Interviewer: The target is a death-on-curing family toxin of a type II toxin-antitoxin system, from Candidatus Aenigmatarchaeota archaeon: MKVVYLTIEEVVKIHEDMIKETGGHPGIISYGNLDFTVNQAKIPKNIERIATTLFYGILTSHPFIDGNKRTAISVLETFLEENDARLVAKNEELWNIVHIVSEGKLKFEEVVKWIKEVVKW

The starting design is a 78-residue minibinder: NELVDKIVEFIIKADSEEADKALKALMSSLKTYEDYKKAYDELKAKVDALEAKGEKVKELADRALQKLAIKALLHQIP

Backbone model:
Amino acid sequence: MKVVYLTIEEVVKIHEDMIKETGGHPGIISYGNLDFTVNQAKIPKNIERIATTLFYGILTSHPFIDGNKRTAISVLETFLEENDARLVAKNEELWNIVHIVSEGKLKFEEVVKWIKEVVKW
Amino acid sequence: NELVDKIVEFIIKADSEEADKALKALMSSLKTYEDYKKAYDELKAKVDALEAKGEKVKELADRALQKLAIKALLHQIP
């Protein structure tokens, strides 16, 4: 029943591996935004809200030079798997949500609602 | 693809741990969107054939297909 949290080091590793595999430039543009996001993710009480905090935080605060959308998806998938859940979203939904959230067009609570719909236990 | 066949084998056996190991091995061997799409299509066809025969493989199959689909997407997002 204990939550498995991702460390900053693990989030950076996910980003670096994803960039190596899919292209682009690895690197952190704002360590402060990354640190804030990871620590904010330790505050919520349930897996879906923690997952949302990580996903939303990466998309909206843009902590990496490149690949923030891709990193947000990879971090979301990894966090859920570490906590015995899985992401079951259609690729069209993932494409749309990462663009809309990055553009500031969805509120945090709207993303929580979506996450609850696309997590399978 | 030999690894796709192993994934199917372990899905049929309901051995989620071995299916995941085979899936990780497959994904480590692939590099491009086209590679992931081809693997997805091959796995999907084999799963559909099993379901047409009445095999109860949906849960493990959906998991493997979802992971391949997400990898393909990660190769499309700029």
């Amino acid at each position: 029943m204990k939550v498995v949290y991702l460390t900053i080091e693990e989030v950076v590793k996910i980003h670096e591996d994803m960039i190596k595999e899919t292209g682009g430039h690895p690197g952190i543009i704002s360590y402060g935004n990354l640190d804030f996001t990871v620590n904010q993710a330790k505050i919520p009480k349930n897996i879906e809200r923690i997952a949302t905090t990580l996903f939303y935080g990466i998309l909206t605060s843009h902590p990496f030079i490149d690949g923030n959308k891709r990193t947000a998806i990879s971090v979301l998938e990894t966090f859920l798997e570490e906590n015995d859940a899985r992401l079951v979203a259609k690729n069209e939904e993932l494409w749309n949500i990462v663009h809309i959230v990055s553009e500031g067009k969805l509120k945090f609570e709207e993303v929580v609602k979506w996450i609850k719909e696309v997590v399978k236990w | 693809n030999e690894l796709v066949d192993k994934i199917v084998e372990f899905i049929i056996k309901a051995d989620s741990e071995e299916a995941d190991k085979a899936l990780k091995a497959l994904m480590s061997s692939l590099k491009t969107y086209e590679d992931y799409k081809k693997a997805y299509d091959e796995l999907k066809a084999k799963v559909d054939a099993l379901e047409a025969k009445g095999e109860k493989v949906k849960e493990l199959a959906d998991r493997a297909l979802q992971k391949l689909a997400i990898k393909a997407l990660l190769h499309q997002i700029p």

Where do they meet?

Designer: The binder's fourth helix lies across target helices bearing E21, R70, E77 and W95, and along the target loop from R86 to A89. The site mixes charged and hydrophobic side chains. All structures and outcomes here are computed predictions, unchecked by experiment.

Interviewer: Does E59D weaken or strengthen the binder's association with the target?

Designer: Neither, by prediction, so the starting sequence remains our working design. In helix 4, E59 forms salt bridges with target R86 and K120. The shorter aspartate keeps only the K120 bridge, which suggests the other is dispensable.

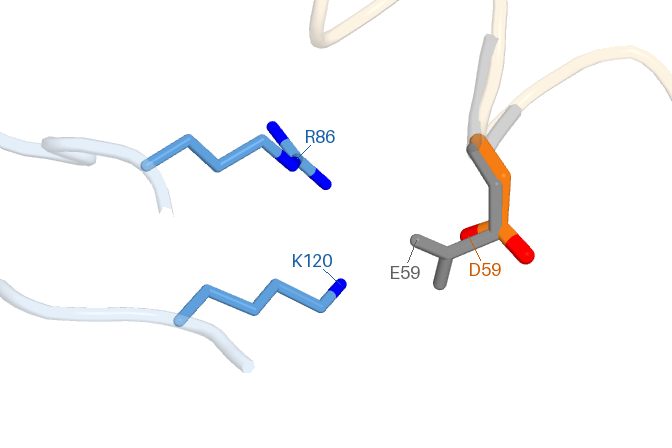
E59D beside target R86 and K120, with the old side chain gray, the new one orange and target residues blue. Each close-up shows one of several predicted models, with close polar atoms joined by dashes; a bond that most other predictions lack is treated as absent in the text.

Interviewer: Should A14K with D62E bind worse than the working design?

Designer: No, it is predicted to bind better, and both are kept. Binder loop position 14 makes no steady contact either way. In helix 4, D62 only grazes target R86, whereas the longer glutamate pairs with R86 and K120 and rests against V88. Binder R63 also gains a bridge to target E81. Extra reach is a plausible explanation, though neither substitution is tested alone.

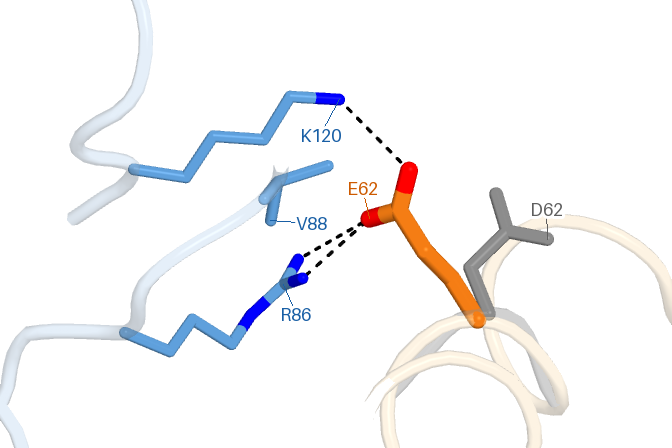
D62E with target R86, V88 and K120.

Interviewer: Would E59D with H75F bind more weakly or more strongly?

Designer: More strongly, the prediction says, and both carry forward. Position 59 goes from no steady contact to brushing target R86 and K120. Late in helix 4, phenylalanine lies against target E21 and T22, as histidine does. Its less polar ring may suit that surface better, since E59D alone is neutral in the earlier background, but the contacts don't settle it.

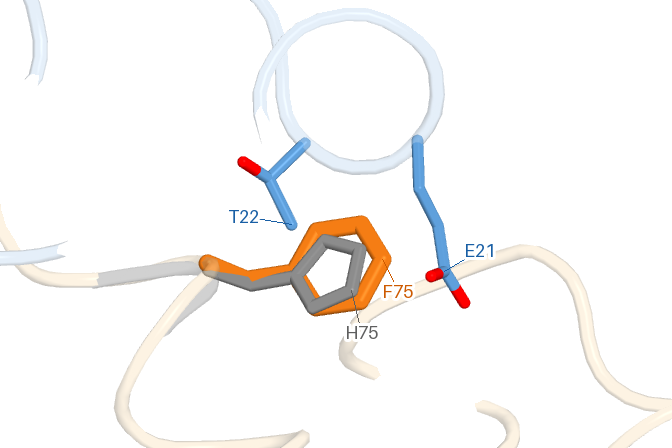
H75F with target E21 and T22.

Interviewer: Does L74V with F75L weaken or strengthen the association?

Designer: It is predicted to weaken it greatly. Valine keeps leucine's contacts with target R70 and I73 and adds M18. Binder L75 holds target T22 but loses E21, and binder I70 loses target L94. Smaller side chains may fill the site less well, though I can't divide the blame.

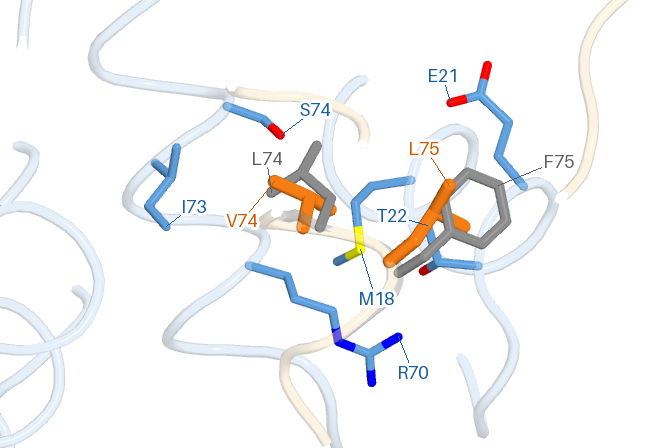
L74V and F75L with target M18, E21, T22, R70 and I73.

Interviewer: Should we expect worse binding from K71H with Q76N?

Designer: Yes, far worse in the prediction. In helix 4, K71 lies against target E21 and forms a salt bridge with it; histidine instead hydrogen-bonds to target E77. Position 76 skims target W95 either way, while binder E62 loses target V88. The lost charge pair is a likely contributor.

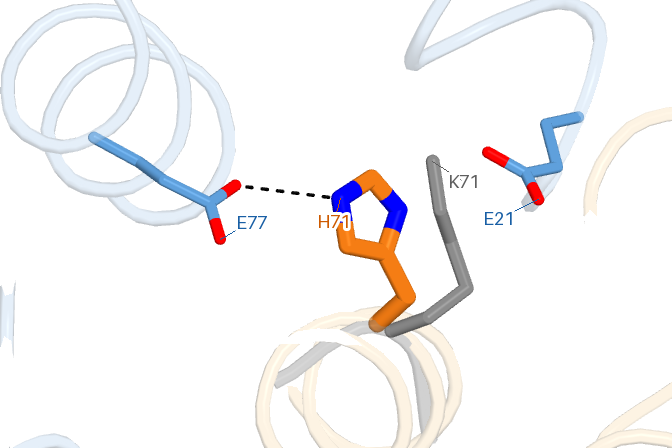
K71H with target E21 and E77.

Interviewer: Would the Q66M variant be weaker or stronger?

Designer: Weaker is the prediction. Q66, in helix 4, sits against target L87 and V88 and hydrogen-bonds to the backbone of A89. Methionine touches V88 and A89 but gives up L87 and the hydrogen bond. That exposed backbone probably favors a polar partner.

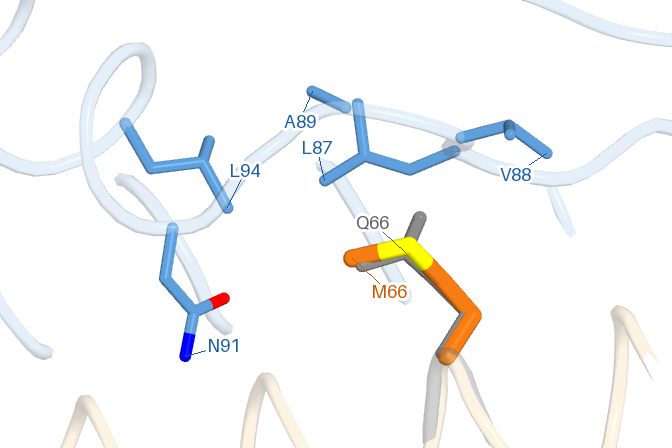
Q66M with target L87, V88, A89, N91 and L94.

Interviewer: Does A69S loosen or tighten the association?

Designer: It loosens it, as modelled. Both residues hydrogen-bond to target N91 through the backbone of helix 4, so the contacts don't explain this. Serine's lower helix propensity might.

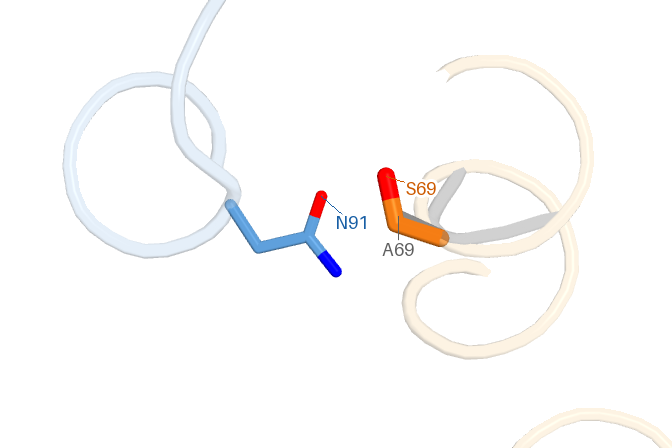
A69S with target N91.

Interviewer: In deciding what to keep, should we expect E62L with L74K to bind worse?

Designer: Yes, predicted binding is much worse. L62 retains target V88 but cannot form the bridges to R86 and K120. Binder K74 keeps target R70 and I73, adding a hydrogen bond to S74 and a bridge to E77. Meanwhile, binder K67 loses its own E77 bridge, and binder Q66 loses target L87. The new polar contacts apparently don't repay the losses.

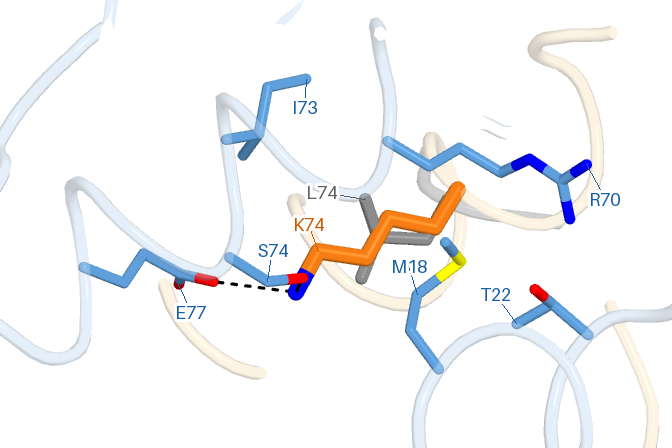
L74K with target R70, I73, S74 and E77.

Interviewer: Would L30I with I77G bind more weakly or more strongly?

Designer: Far more weakly, by prediction. Both are loop positions. L30 hardly reaches target E21, but I77 nestles against target K69, R70 and W95, with a backbone hydrogen bond to R70. The variant cannot be placed reliably, so its contacts are unknown. I suspect the missing I77 side chain, without being able to clear L30I.

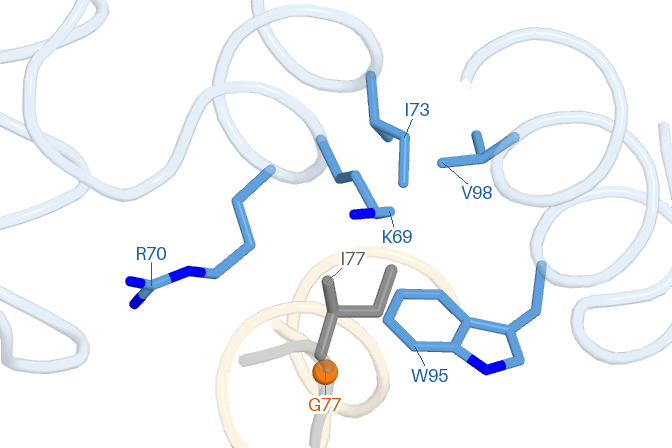
I77G with target K69, R70, I73, W95 and V98.

Interviewer: Does Q66L with L74R weaken or strengthen binding?

Designer: It sharply weakens predicted binding, leaving no trustworthy arrangement of the complex. Leucine cannot supply Q66's hydrogen bond to target A89, and arginine would bring positive charge to where L74 meets target R70 and I73. Either could hurt.

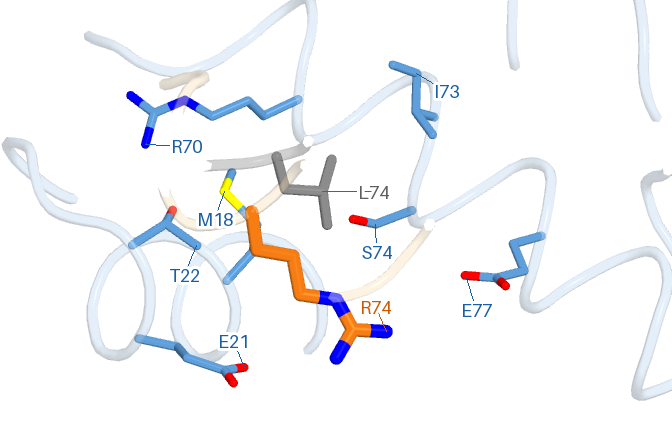
L74R, laid onto the earlier design's pose, with target R70, I73, S74 and E77.

Interviewer: Should A72I bind worse than the working design?

Designer: No, better in the prediction, so it joins the working design. Neither residue at this helix 4 position touches the target steadily, so contacts offer no explanation. The larger side chain might stabilize the binder's own packing.

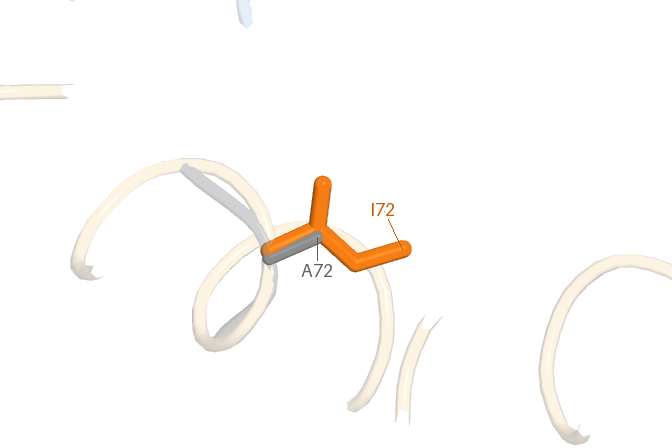
A72I, with no target residue close enough to be drawn.

Interviewer: Would the K71P variant be weaker or stronger?

Designer: Much weaker, as computed. The bridge to target E21 goes, and proline makes no steady contact. Binder E62 loses its bridge to target R86, binder R63 sits near that same positive residue, and binder I70 loses target L87. Proline probably distorts the helix as well as removing a charge.

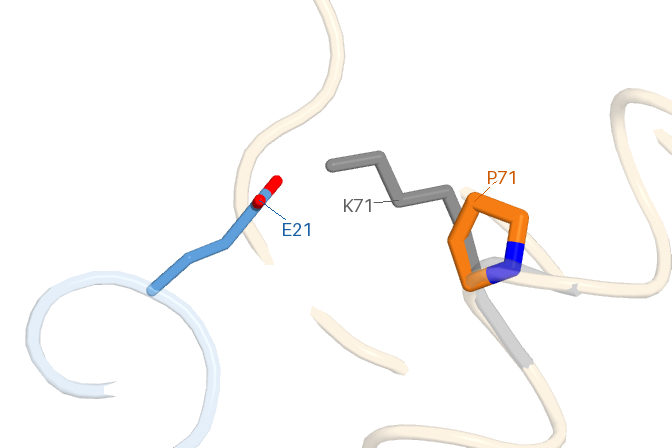
K71P with target E21.

Interviewer: Does A69S with I70M weaken or strengthen the association?

Designer: It is expected to weaken it severely. S69 keeps the backbone bond to target N91. Next along the helix, methionine retains isoleucine's contacts with target E77 and L87 and adds I73 and L94. Yet binder E62 loses its target R86 bridge and V88 contact, and binder Q66 loses target L87. A69S alone costs less in the earlier background, so methionine may add harm by shifting the helix.

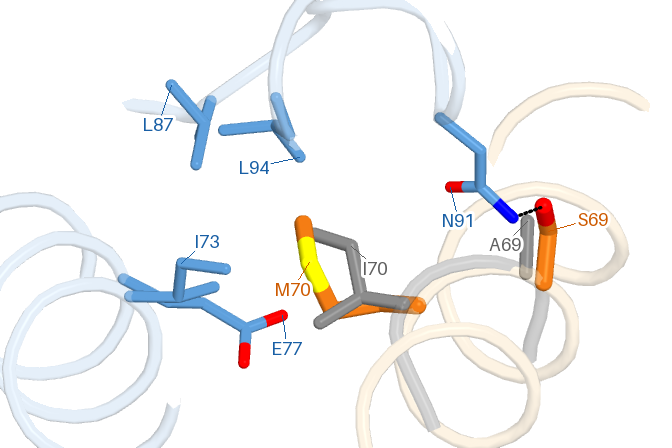
I70M and A69S with target I73, E77, L87, N91 and L94.

Interviewer: Should we expect F75Q with I77D to bind worse?

Designer: Yes, far worse by prediction, and no dependable pose emerges. In the working design, F75 lies against target E21 and T22, and I77 against target K69, R70 and W95. Making both polar probably sacrifices hydrophobic packing, which the positive charges near position 77 apparently can't make up for.

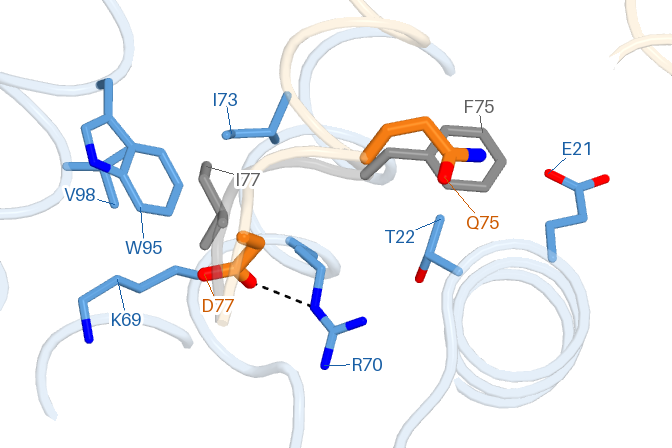
I77D and F75Q with target E21, T22, K69, R70 and W95.

Interviewer: Would P78Q bind more weakly or more strongly?

Designer: Probably neither; the predictions are roughly equal, and proline stays. This terminal residue rests on target W95, whereas glutamine just brushes target R70. Binder L73 gains target I73, while binder R63 approaches the like-charged target R86. The last position seems tolerant.

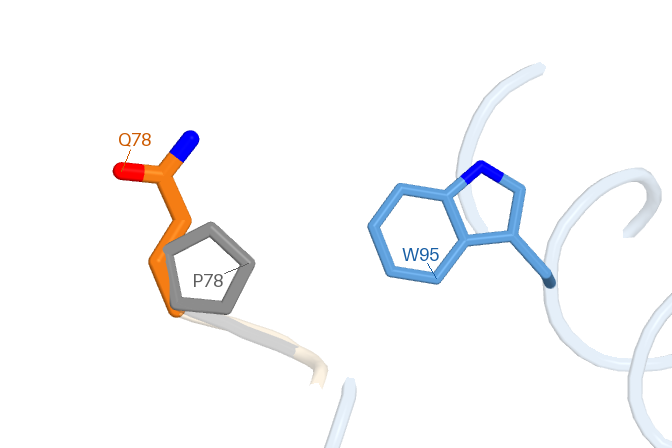
P78Q with target W95.

Interviewer: Does Y36N weaken or strengthen the association?

Designer: It is predicted to weaken it. Y36 reaches from helix 3 to hydrogen-bond with target E21. Asparagine makes no steady contact, presumably because it is too short. Binder E62 also loses target V88.

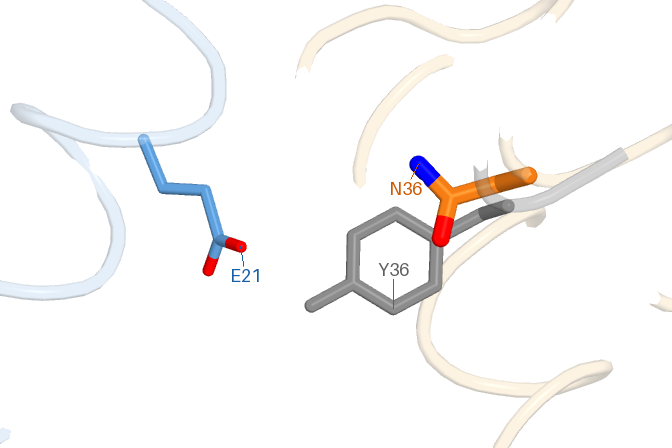
Y36N with target E21.

Interviewer: Which design comes out best?

Designer: The one carrying A14K, E59D, D62E, A72I and H75F, predicted to bind far better than the start, with a confidently modelled interface: NELVDKIVEFIIKKDSEEADKALKALMSSLKTYEDYKKAYDELKAKVDALEAKGEKVKDLAERALQKLAIKILLFQIP

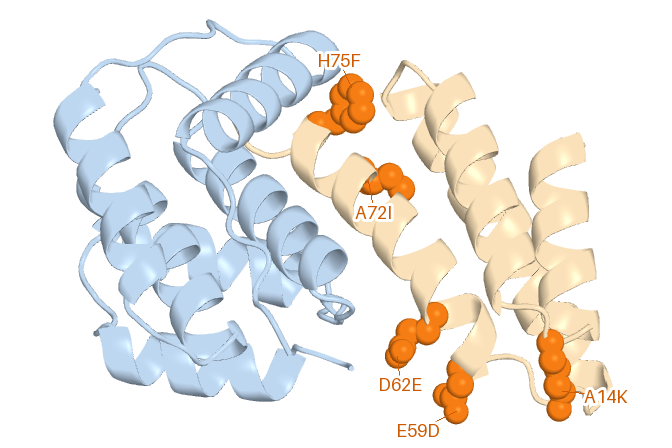
The final complex, with the target pale blue, the binder pale orange and side chains that differ from the start as orange spheres.

Interviewer: What does this target want from a binder?

Designer: The predictions favor hydrophobic packing from binder I70, L73, L74, F75 and I77, surrounded by polar side chains long enough to reach their partners. Binder E62 pairs with target R86 and K120, binder K67 with target E77 and E81, and binder K71 and Y36 with target E21. Binder Q66 bonds to the target loop's backbone. Alanine is favored over serine at binder position 69, and isoleucine over alanine at 72.

The predictions disfavor proline within helix 4 and the loss of those polar links. Variants that shrink or charge L74, or strip the hydrophobic side chain from position 77, also fare badly, though each carries a second substitution. Added contacts seem to be worth little when they displace existing ones.